Interviewer: The target is a head decoration protein from Rhodospirillales: MLDVQTYDPNELFTGSFPRHTQPMTIAAGQTLAALSVLGRETDTGALKLSDAGAADGSETPVAILLAATDTTGGAAQAPVYLAGCFNPELLVFGPGHDAATVKAAFLGTPMFLRAPL

The starting binder is a nanobody: QVQLQESGGGLVQAGGSLRLSCAASGSIFSRLEMGWYRQAPGKQRELVAHSTGDKNPGYADSVKGRFTISRDNAKNTVYLQMNSLKPEDTAVYYCNAIDFRDPDHIMLYWGQGTQVTVSS

Predicted starting complex, target first:
């Protein structure tokens, strides 16, 4: 089966599940590090760092940012992962989130968190 | 392979300053996404600051206004200037680099860490 291989603990991908990347709108006013875990504002569809205490829909993690993204000059498109198997130790979590809460939020989606073997 | 070497940690009294340095080798420095993380005993490692090429840096809320990340591309070095230090800033500080050259093998590289201890 696809996941019998040992993965480098410093490599982002910890499984063979295909990655899917897609440009999506990042909300204005963000200075996001690479691999930030993002939630989606229900009203606008824009992504921001997922804060578990938010009430605008972005409290629920839905994506992982590829590269660092600066939207202090206004909302912008940036590539995000919408599918794949990721090392949770390498992700950047927003307030109130950790590997366990994000793994729970990804249940039933094509996003997986798995520590390296 | 990217190699990272941190320096500049030490013991400092509350209110003091330290400057951490991280020299990088083994890749094109201007393309690396660089950051500083810290880990206090019994806590998870947390992002403190990050810097990428021509983009504005980002900071954790707990350090905004006190810490400044900067880059010197000629020296392949990223710095963390830490002012107004508090005992809660006590941690091992790690330099981090992300290399996006191979989209099928995104690698994160870590330095060995440098201890910062802030006494009250």
């Amino acid at each position: 089966m696809l996941d019998v291989q040992t993965y480098d603990p410093n490599e982002l991908f910890t499984g063979s599940f295909p990655r899917h990347t897609q440009p999506m709108t990042i909300a204005a006013g963000q200075t996001l590090a690479a691999l930030s875990v993002l939630g989606r504002e229900t009203d606008t569809g824009a992504l921001k760092l997922s804060d578990a205490g938010a009430a605008d829909g972005s409290e629920t993690p839905v994506a992982i940012l590829l590269a660092a993204t600066d939207t202090t000059g206004g909302a912008a498109q940036a590539p995000v992962y919408l599918a794949g198997c990721f090392n949770p130790e390498l992700l950047v979590f927003g307030p109130g989130h950790d590997a366990a809460t994000v793994k729970a939020a990804f249940l039933g989606t094509p996003m997986f968190l798995r520590a390296p073997l | 392979q990217v190699q990272l070497q941190e320096s500049g940690g030490g013991l400092v009294q509350a209110g003091g300053s330290l400057r951490l340095s991280c020299a990088a080798s083994g890749s094109i420095f201007s393309r690396l996404e660089m950051g500083w993380y810290r880990q206090a005993p019994g806590k998870q490692r947390e992002l403190v600051a990050h810097s990428t090429g021509d983009k504005n840096p980002g900071y954790a809320d707990s350090v905004k206004g006190r810490f400044t990340i900067s880059r010197d591309n000629a020296k392949n070095t990223v710095y963390l200037q830490m002012n107004s230090l508090k005992p809660e800033d006590t941690a091992v500080y790690y330099c981090n680099a992300i290399d996006f050259r191979d989209p099928d093998h995104i690698m994160l590289y870590w330095g060995q860490g440098t201890q910062v201890t802030v006494s009250s």

How does it sit?

Designer: The structures and the effects of every sequence change are computed, not measured. Numbering runs sequentially along each chain, without an antibody scheme. The binder's E33, in CDR1, hydrogen-bonds to the backbone of target A68. CDR2 meets the target loops around T31 and D70, while CDR3 pairs backbone to backbone with target N10 and L12.

Interviewer: The first trial is N56V/D104R. Binder N56 hydrogen-bonds to target D70 and T72, and D104 forms a salt bridge with target R19. Is this favourable for binding?

Designer: It is predicted to be very unfavourable, with no reliable placement of the binder. Valine lacks side-chain hydrogen bonds and arginine may repel R19, so either could be responsible. The start remains the working design.

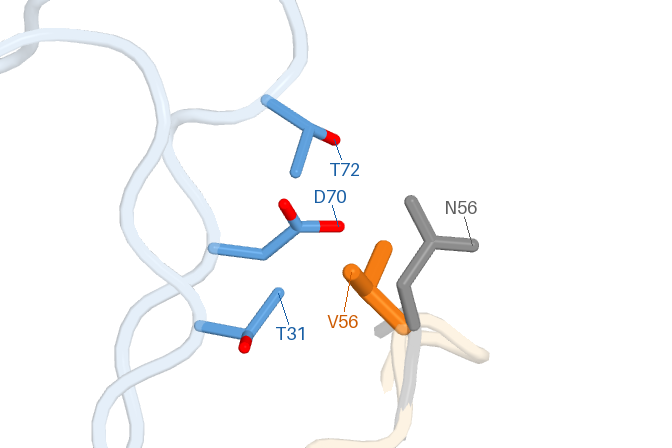
N56V is overlaid on the earlier pose near target T31, D70 and T72, with the old side chain gray, the new orange and target residues blue. In every panel, a dashed line is a polar contact in that particular model; the description keeps to bonds found in a majority of the models.

Interviewer: Binder D54 has no consistent target contact. Would D54G help or hurt?

Designer: It should help, and it enters the working design. Glycine only grazes target D70, but binder T52 now rests against target T69 and D70. Removing a negative charge near D70, or freeing the backbone, may let CDR2 settle.

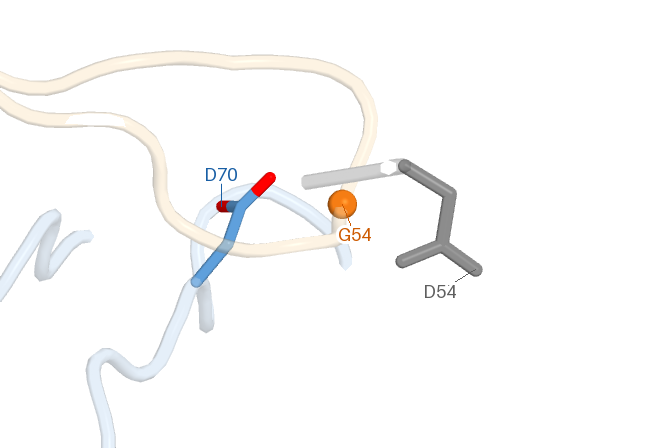
D54G is shown beside target D70.

Interviewer: Binder T52 lies against target A68, T69 and D70, and P57 brushes target T31. Does T52N/P57G make the association less stable?

Designer: Yes, much less stable in the prediction. N52 only skims target A68, G57 skims D70, and binder N56 loses its backbone hydrogen bond to D70. The pair may disturb the shape of CDR2.

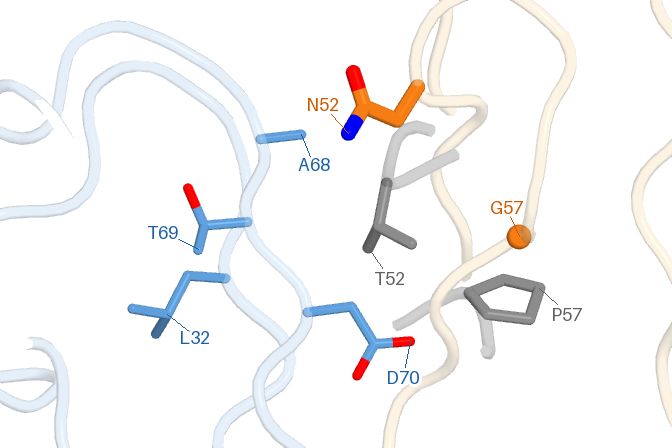
T52N/P57G is shown with target L32, A68, T69 and D70.

Interviewer: Binder S51 grazes target A68, N56 bonds to D70 and T72, and F100 covers target A34, L35, L66 and A67. How does S51L/N56K/F100L alter the interaction?

Designer: The modelled interaction is greatly diminished, and the binder shifts. L51 and K56 find no lasting partner, while L100 keeps only target A67. Losing the N56 bonds plausibly contributes, though no replacement is isolated.

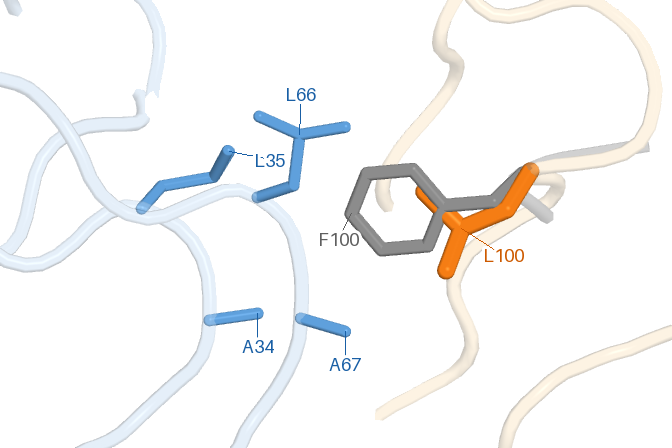
F100L is shown with target A34, L35, L66 and A67.

Interviewer: F100I/L108V changes that same phenylalanine and binder L108, which touches target L35 and L90 and pairs with the N10 backbone. Is binding increased, decreased or unchanged?

Designer: Predicted binding is increased, and both are kept. I100 contacts target L66 and A67, V108 retains N10 and L90, and binder P103 gains contact with L66. The smaller, beta-branched side chains may seat CDR3 better.

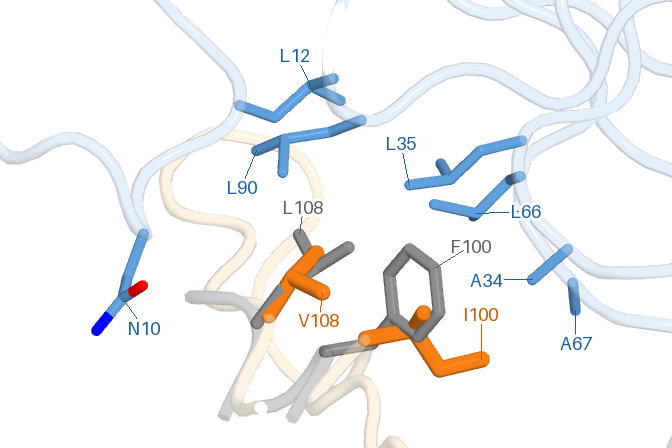
F100I/L108V is shown with target N10, L35, L66, A67 and L90.

Interviewer: The backbone of binder K55 hydrogen-bonds to target D70. If K55V were the only difference from the working design, would binding stay the same?

Designer: No, it is expected to decrease. Valine leans on D70, but binder T52 loses its contact there and N56 its backbone bond. In this setting, the new contact apparently cannot repay those losses.

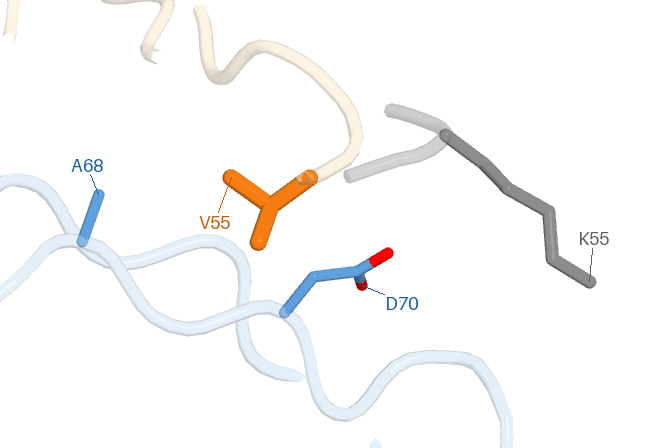
K55V is shown near target A68 and D70, with the old binder overlaid on the new pose.

Interviewer: Binder P103 touches target L66 and bonds through its backbone to Y81, while D104 holds target R19. Is P103W/D104W favourable or unfavourable?

Designer: Strongly unfavourable, by the prediction. W103 keeps those contacts and adds target T21, but W104 merely brushes F13 and R19. The extra bulk probably cannot make up for the lost salt bridge.

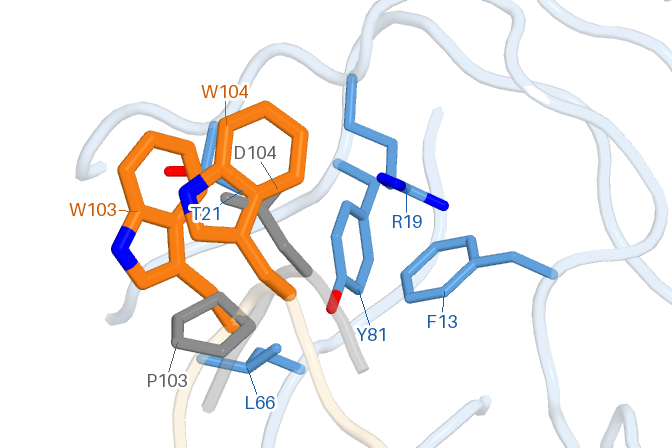
P103W/D104W is shown with target F13, R19, T21, L66 and Y81.

Interviewer: I98Y/P103T replaces that proline along with binder I98, which rests on target L35. Would it help or hurt?

Designer: It is predicted to hurt badly. Y98 bonds to the backbone of target A34 and T103 adds T21, but binder H50 loses its hydrogen bonds to target T31 and A33. The new contacts may come at the cost of more useful ones.

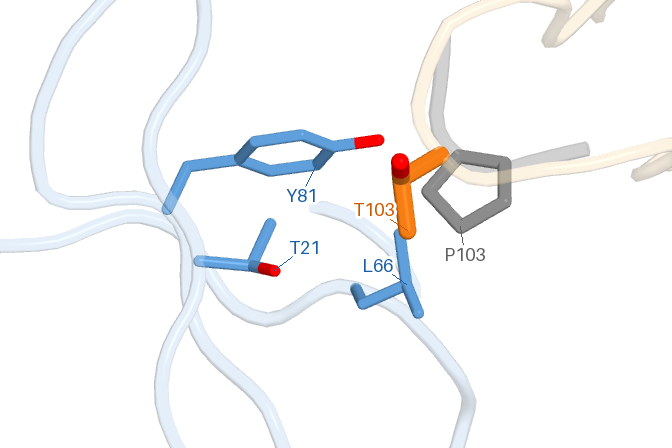
P103T is shown with target T21, L66 and Y81.

Interviewer: Binder E33 sits against target A34 and A68, bonding to the A68 backbone. Does E33Y destabilise the association?

Designer: Yes, severely in the prediction, and no dependable pose emerges. Tyrosine probably cannot reproduce the way glutamate meets that backbone.

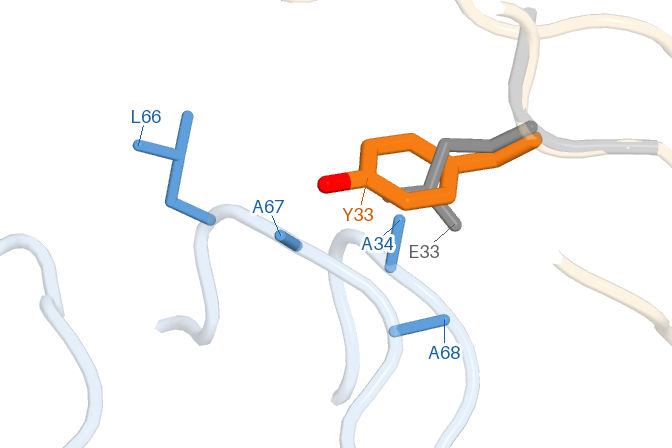
E33Y is overlaid on the earlier pose near target A34, L66, A67 and A68.

Interviewer: Binder T52 still contacts target A68, T69 and D70. What does T52E do to the interaction?

Designer: The computed interaction is sharply diminished. Glutamate hardly reaches A68, and binder K55 loses its backbone bond to D70. An added negative charge near that aspartate is a likely problem.

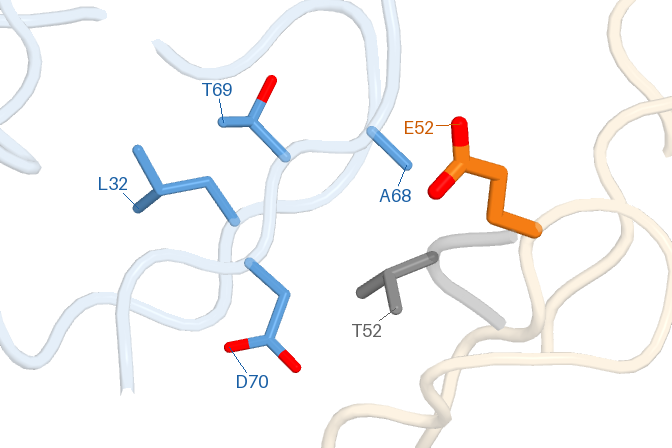
T52E is shown with target L32, A68, T69 and D70.

Interviewer: Binder V108 pairs with the target's N10 backbone and touches L90. Does V108P leave binding increased, decreased or unchanged?

Designer: Predicted binding is greatly decreased, and the binder's position becomes uncertain. Proline lacks an amide hydrogen and restricts the backbone, which probably spoils the pairing.

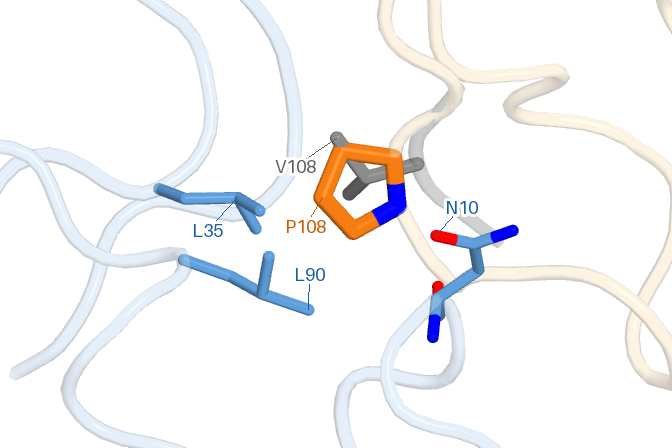
V108P is overlaid on the earlier pose near target N10, L35 and L90.

Interviewer: E33L changes the binder glutamate bonded to target A68. With that alone, would binding remain the same?

Designer: No, it is expected to fall steeply, without a trustworthy pose. Leucine is similar in size but nonpolar, suggesting that filling the space is not enough.

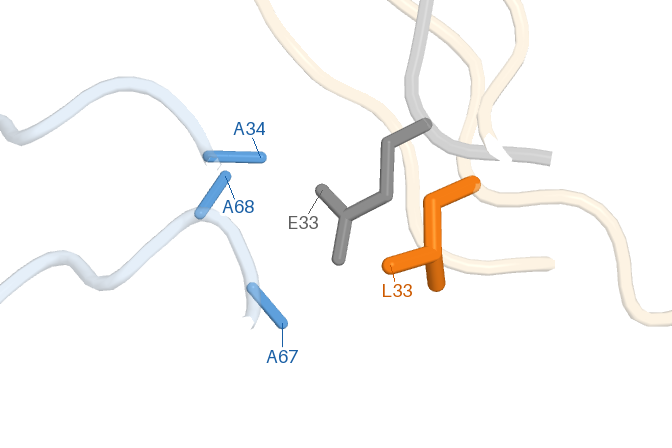
E33L is shown with target A34, A67 and A68.

Interviewer: Binder T52 contacts target A68 through D70, and K55 bonds to D70. Binder I106 pairs with target L12 and touches F13 and L66. Is T52R/K55V/I106V favourable for binding?

Designer: It is predicted to be favourable, and all three join the working design. R52 meets target A68, V55 meets A68 and T69, and V106 keeps the L12 pairing while touching L35. Binder E33 gains a bond to the backbone of target A34. Arginine may suit the acidic surroundings of D70, although no salt bridge appears. K55V alone was a setback, so its companions either outweigh it or change its effect.

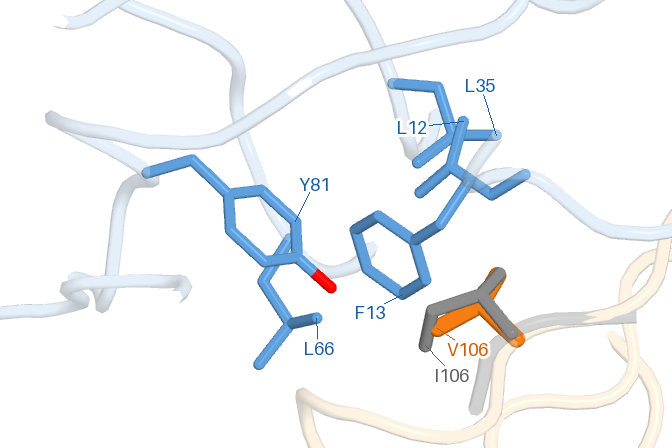
I106V is shown with target L12, F13, L35, L66 and Y81.

Interviewer: Binder E33 now bonds to target A34 and A68, and Y109 rests on target N10. Would E33K/Y109V help or hurt?

Designer: It should hurt considerably, and no clear pose is predicted. Lysine cannot accept hydrogen bonds as glutamate does, a likely cause, though Y109V may contribute.

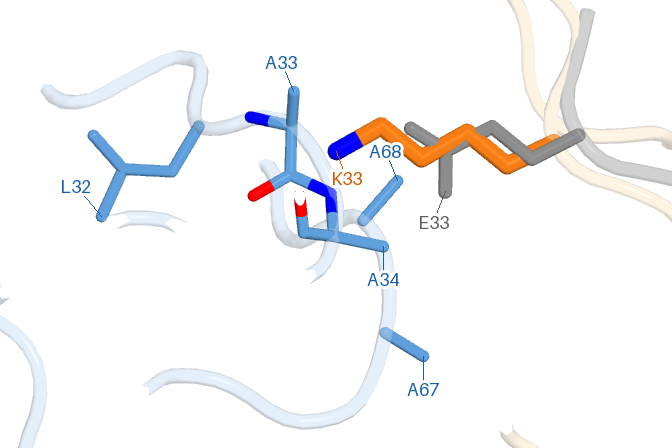
E33K is overlaid on the earlier pose near target A33, A34, A67 and A68.

Interviewer: Binder G58 grazes target T31, I98 touches A34 and L35, and I100 touches L66 and A67. Does G58L/I98F/I100M make the association less stable?

Designer: Yes, the modelled association is far less stable. L58 reaches target A68 through D70, F98 keeps its partners, and M100 retains only A67. The binder shifts and its E33 loses both hydrogen bonds, perhaps displaced by the added bulk.

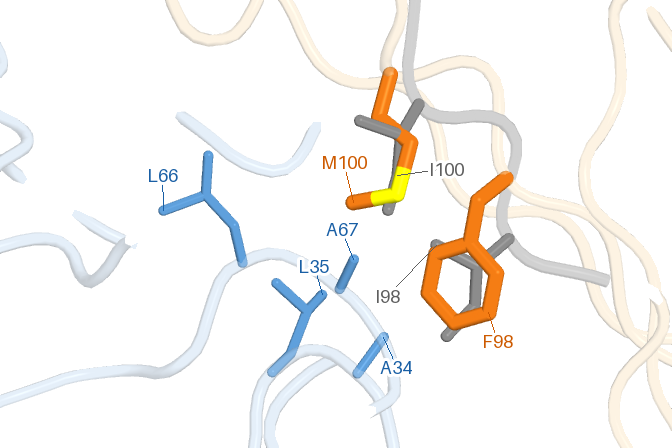
I98F/I100M is shown with target A34, L35, L66 and A67.

Interviewer: Binder H50 bonds to the backbone of target T31 and A33, P57 brushes T31, and V108 holds N10 and L90. How does H50I/P57Y/V108D alter the interaction?

Designer: The predicted interaction is heavily diminished. I50 touches target T31 and A68 without hydrogen bonds, Y57 skims D70, and D108 retains N10 and L90. Binder N56 also lets go of D70. Lost CDR2 bonds and a charge beside L90 could both matter.

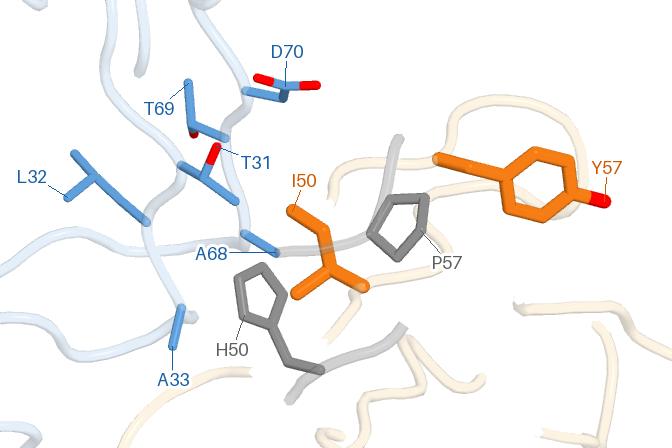
H50I/P57Y is shown with target T31, A33, A68 and D70.

Interviewer: E33A/I100L changes the binder's link to target A34 and A68 and its contact with L66 and A67. Is binding increased, decreased or unchanged?

Designer: Greatly decreased, as computed, with no convincing placement. Losing the carboxylate would fit the other replacements at position 33, but the effect of I100L cannot be separated.

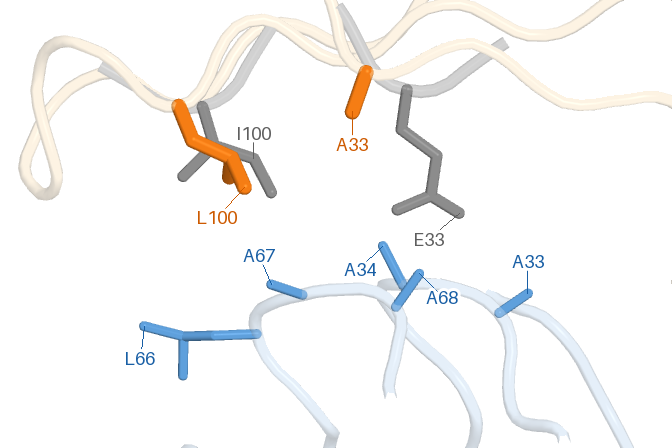
E33A/I100L is shown with target A33, A34, L66, A67 and A68.

Interviewer: Binder P103 bonds through its backbone to target Y81. With P103D alone, would binding stay the same?

Designer: No, it is predicted to drop sharply. Yet aspartate keeps that bond and adds one to target T21, so the contacts do not explain the result. Proline's rigidity may help shape CDR3.

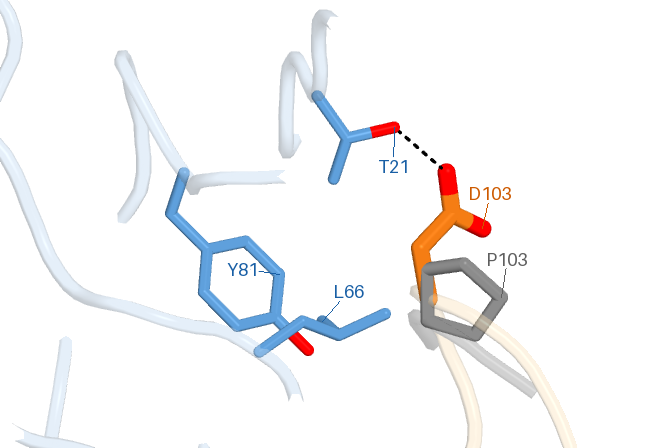
P103D is shown with target T21, L66 and Y81.

Interviewer: Which design comes out best overall?

Designer: The one carrying T52R/D54G/K55V/F100I/I106V/L108V. It is predicted to bind far better than the start, with a confidently modelled interface: QVQLQESGGGLVQAGGSLRLSCAASGSIFSRLEMGWYRQAPGKQRELVAHSRGGVNPGYADSVKGRFTISRDNAKNTVYLQMNSLKPEDTAVYYCNAIDIRDPDHVMVYWGQGTQVTVSS

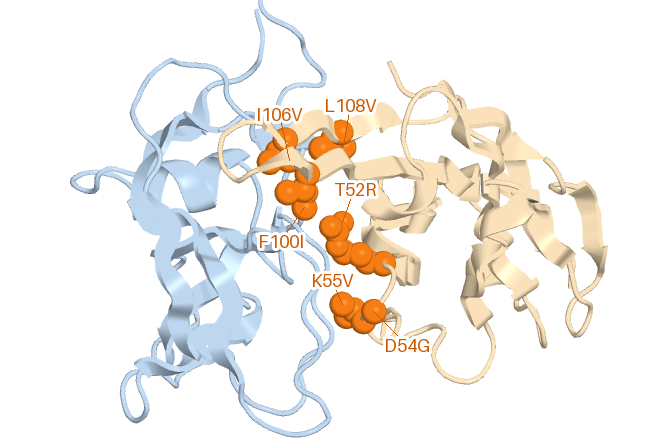
The whole final complex shows the target in pale blue and the binder in pale orange, with side chains that differ from the start as orange spheres.

Interviewer: What does this target want from a binder?

Designer: The predictions favour polar side chains that reach the backbone of its loops. Binder E33, facing target A34 and A68, is the clearest case, since every variant without it fares far worse. They also favour keeping binder H50 against target T31 and A33, N56 against D70, and D104 against R19, though those three change only in combinations.

In CDR3, they favour proline at 103 and compact, branched hydrophobic residues: I98 and I100 over target L35 and L66, and V106 and V108 pairing with the backbone of L12 and N10. In CDR2, they favour glycine at 54, with R52 and V55 supported only together with V106.

They argue against acidic residues at binder positions 52 and 54, proline at 108, and bulky replacements that gain contacts while sacrificing the existing hydrogen bonds or salt bridge.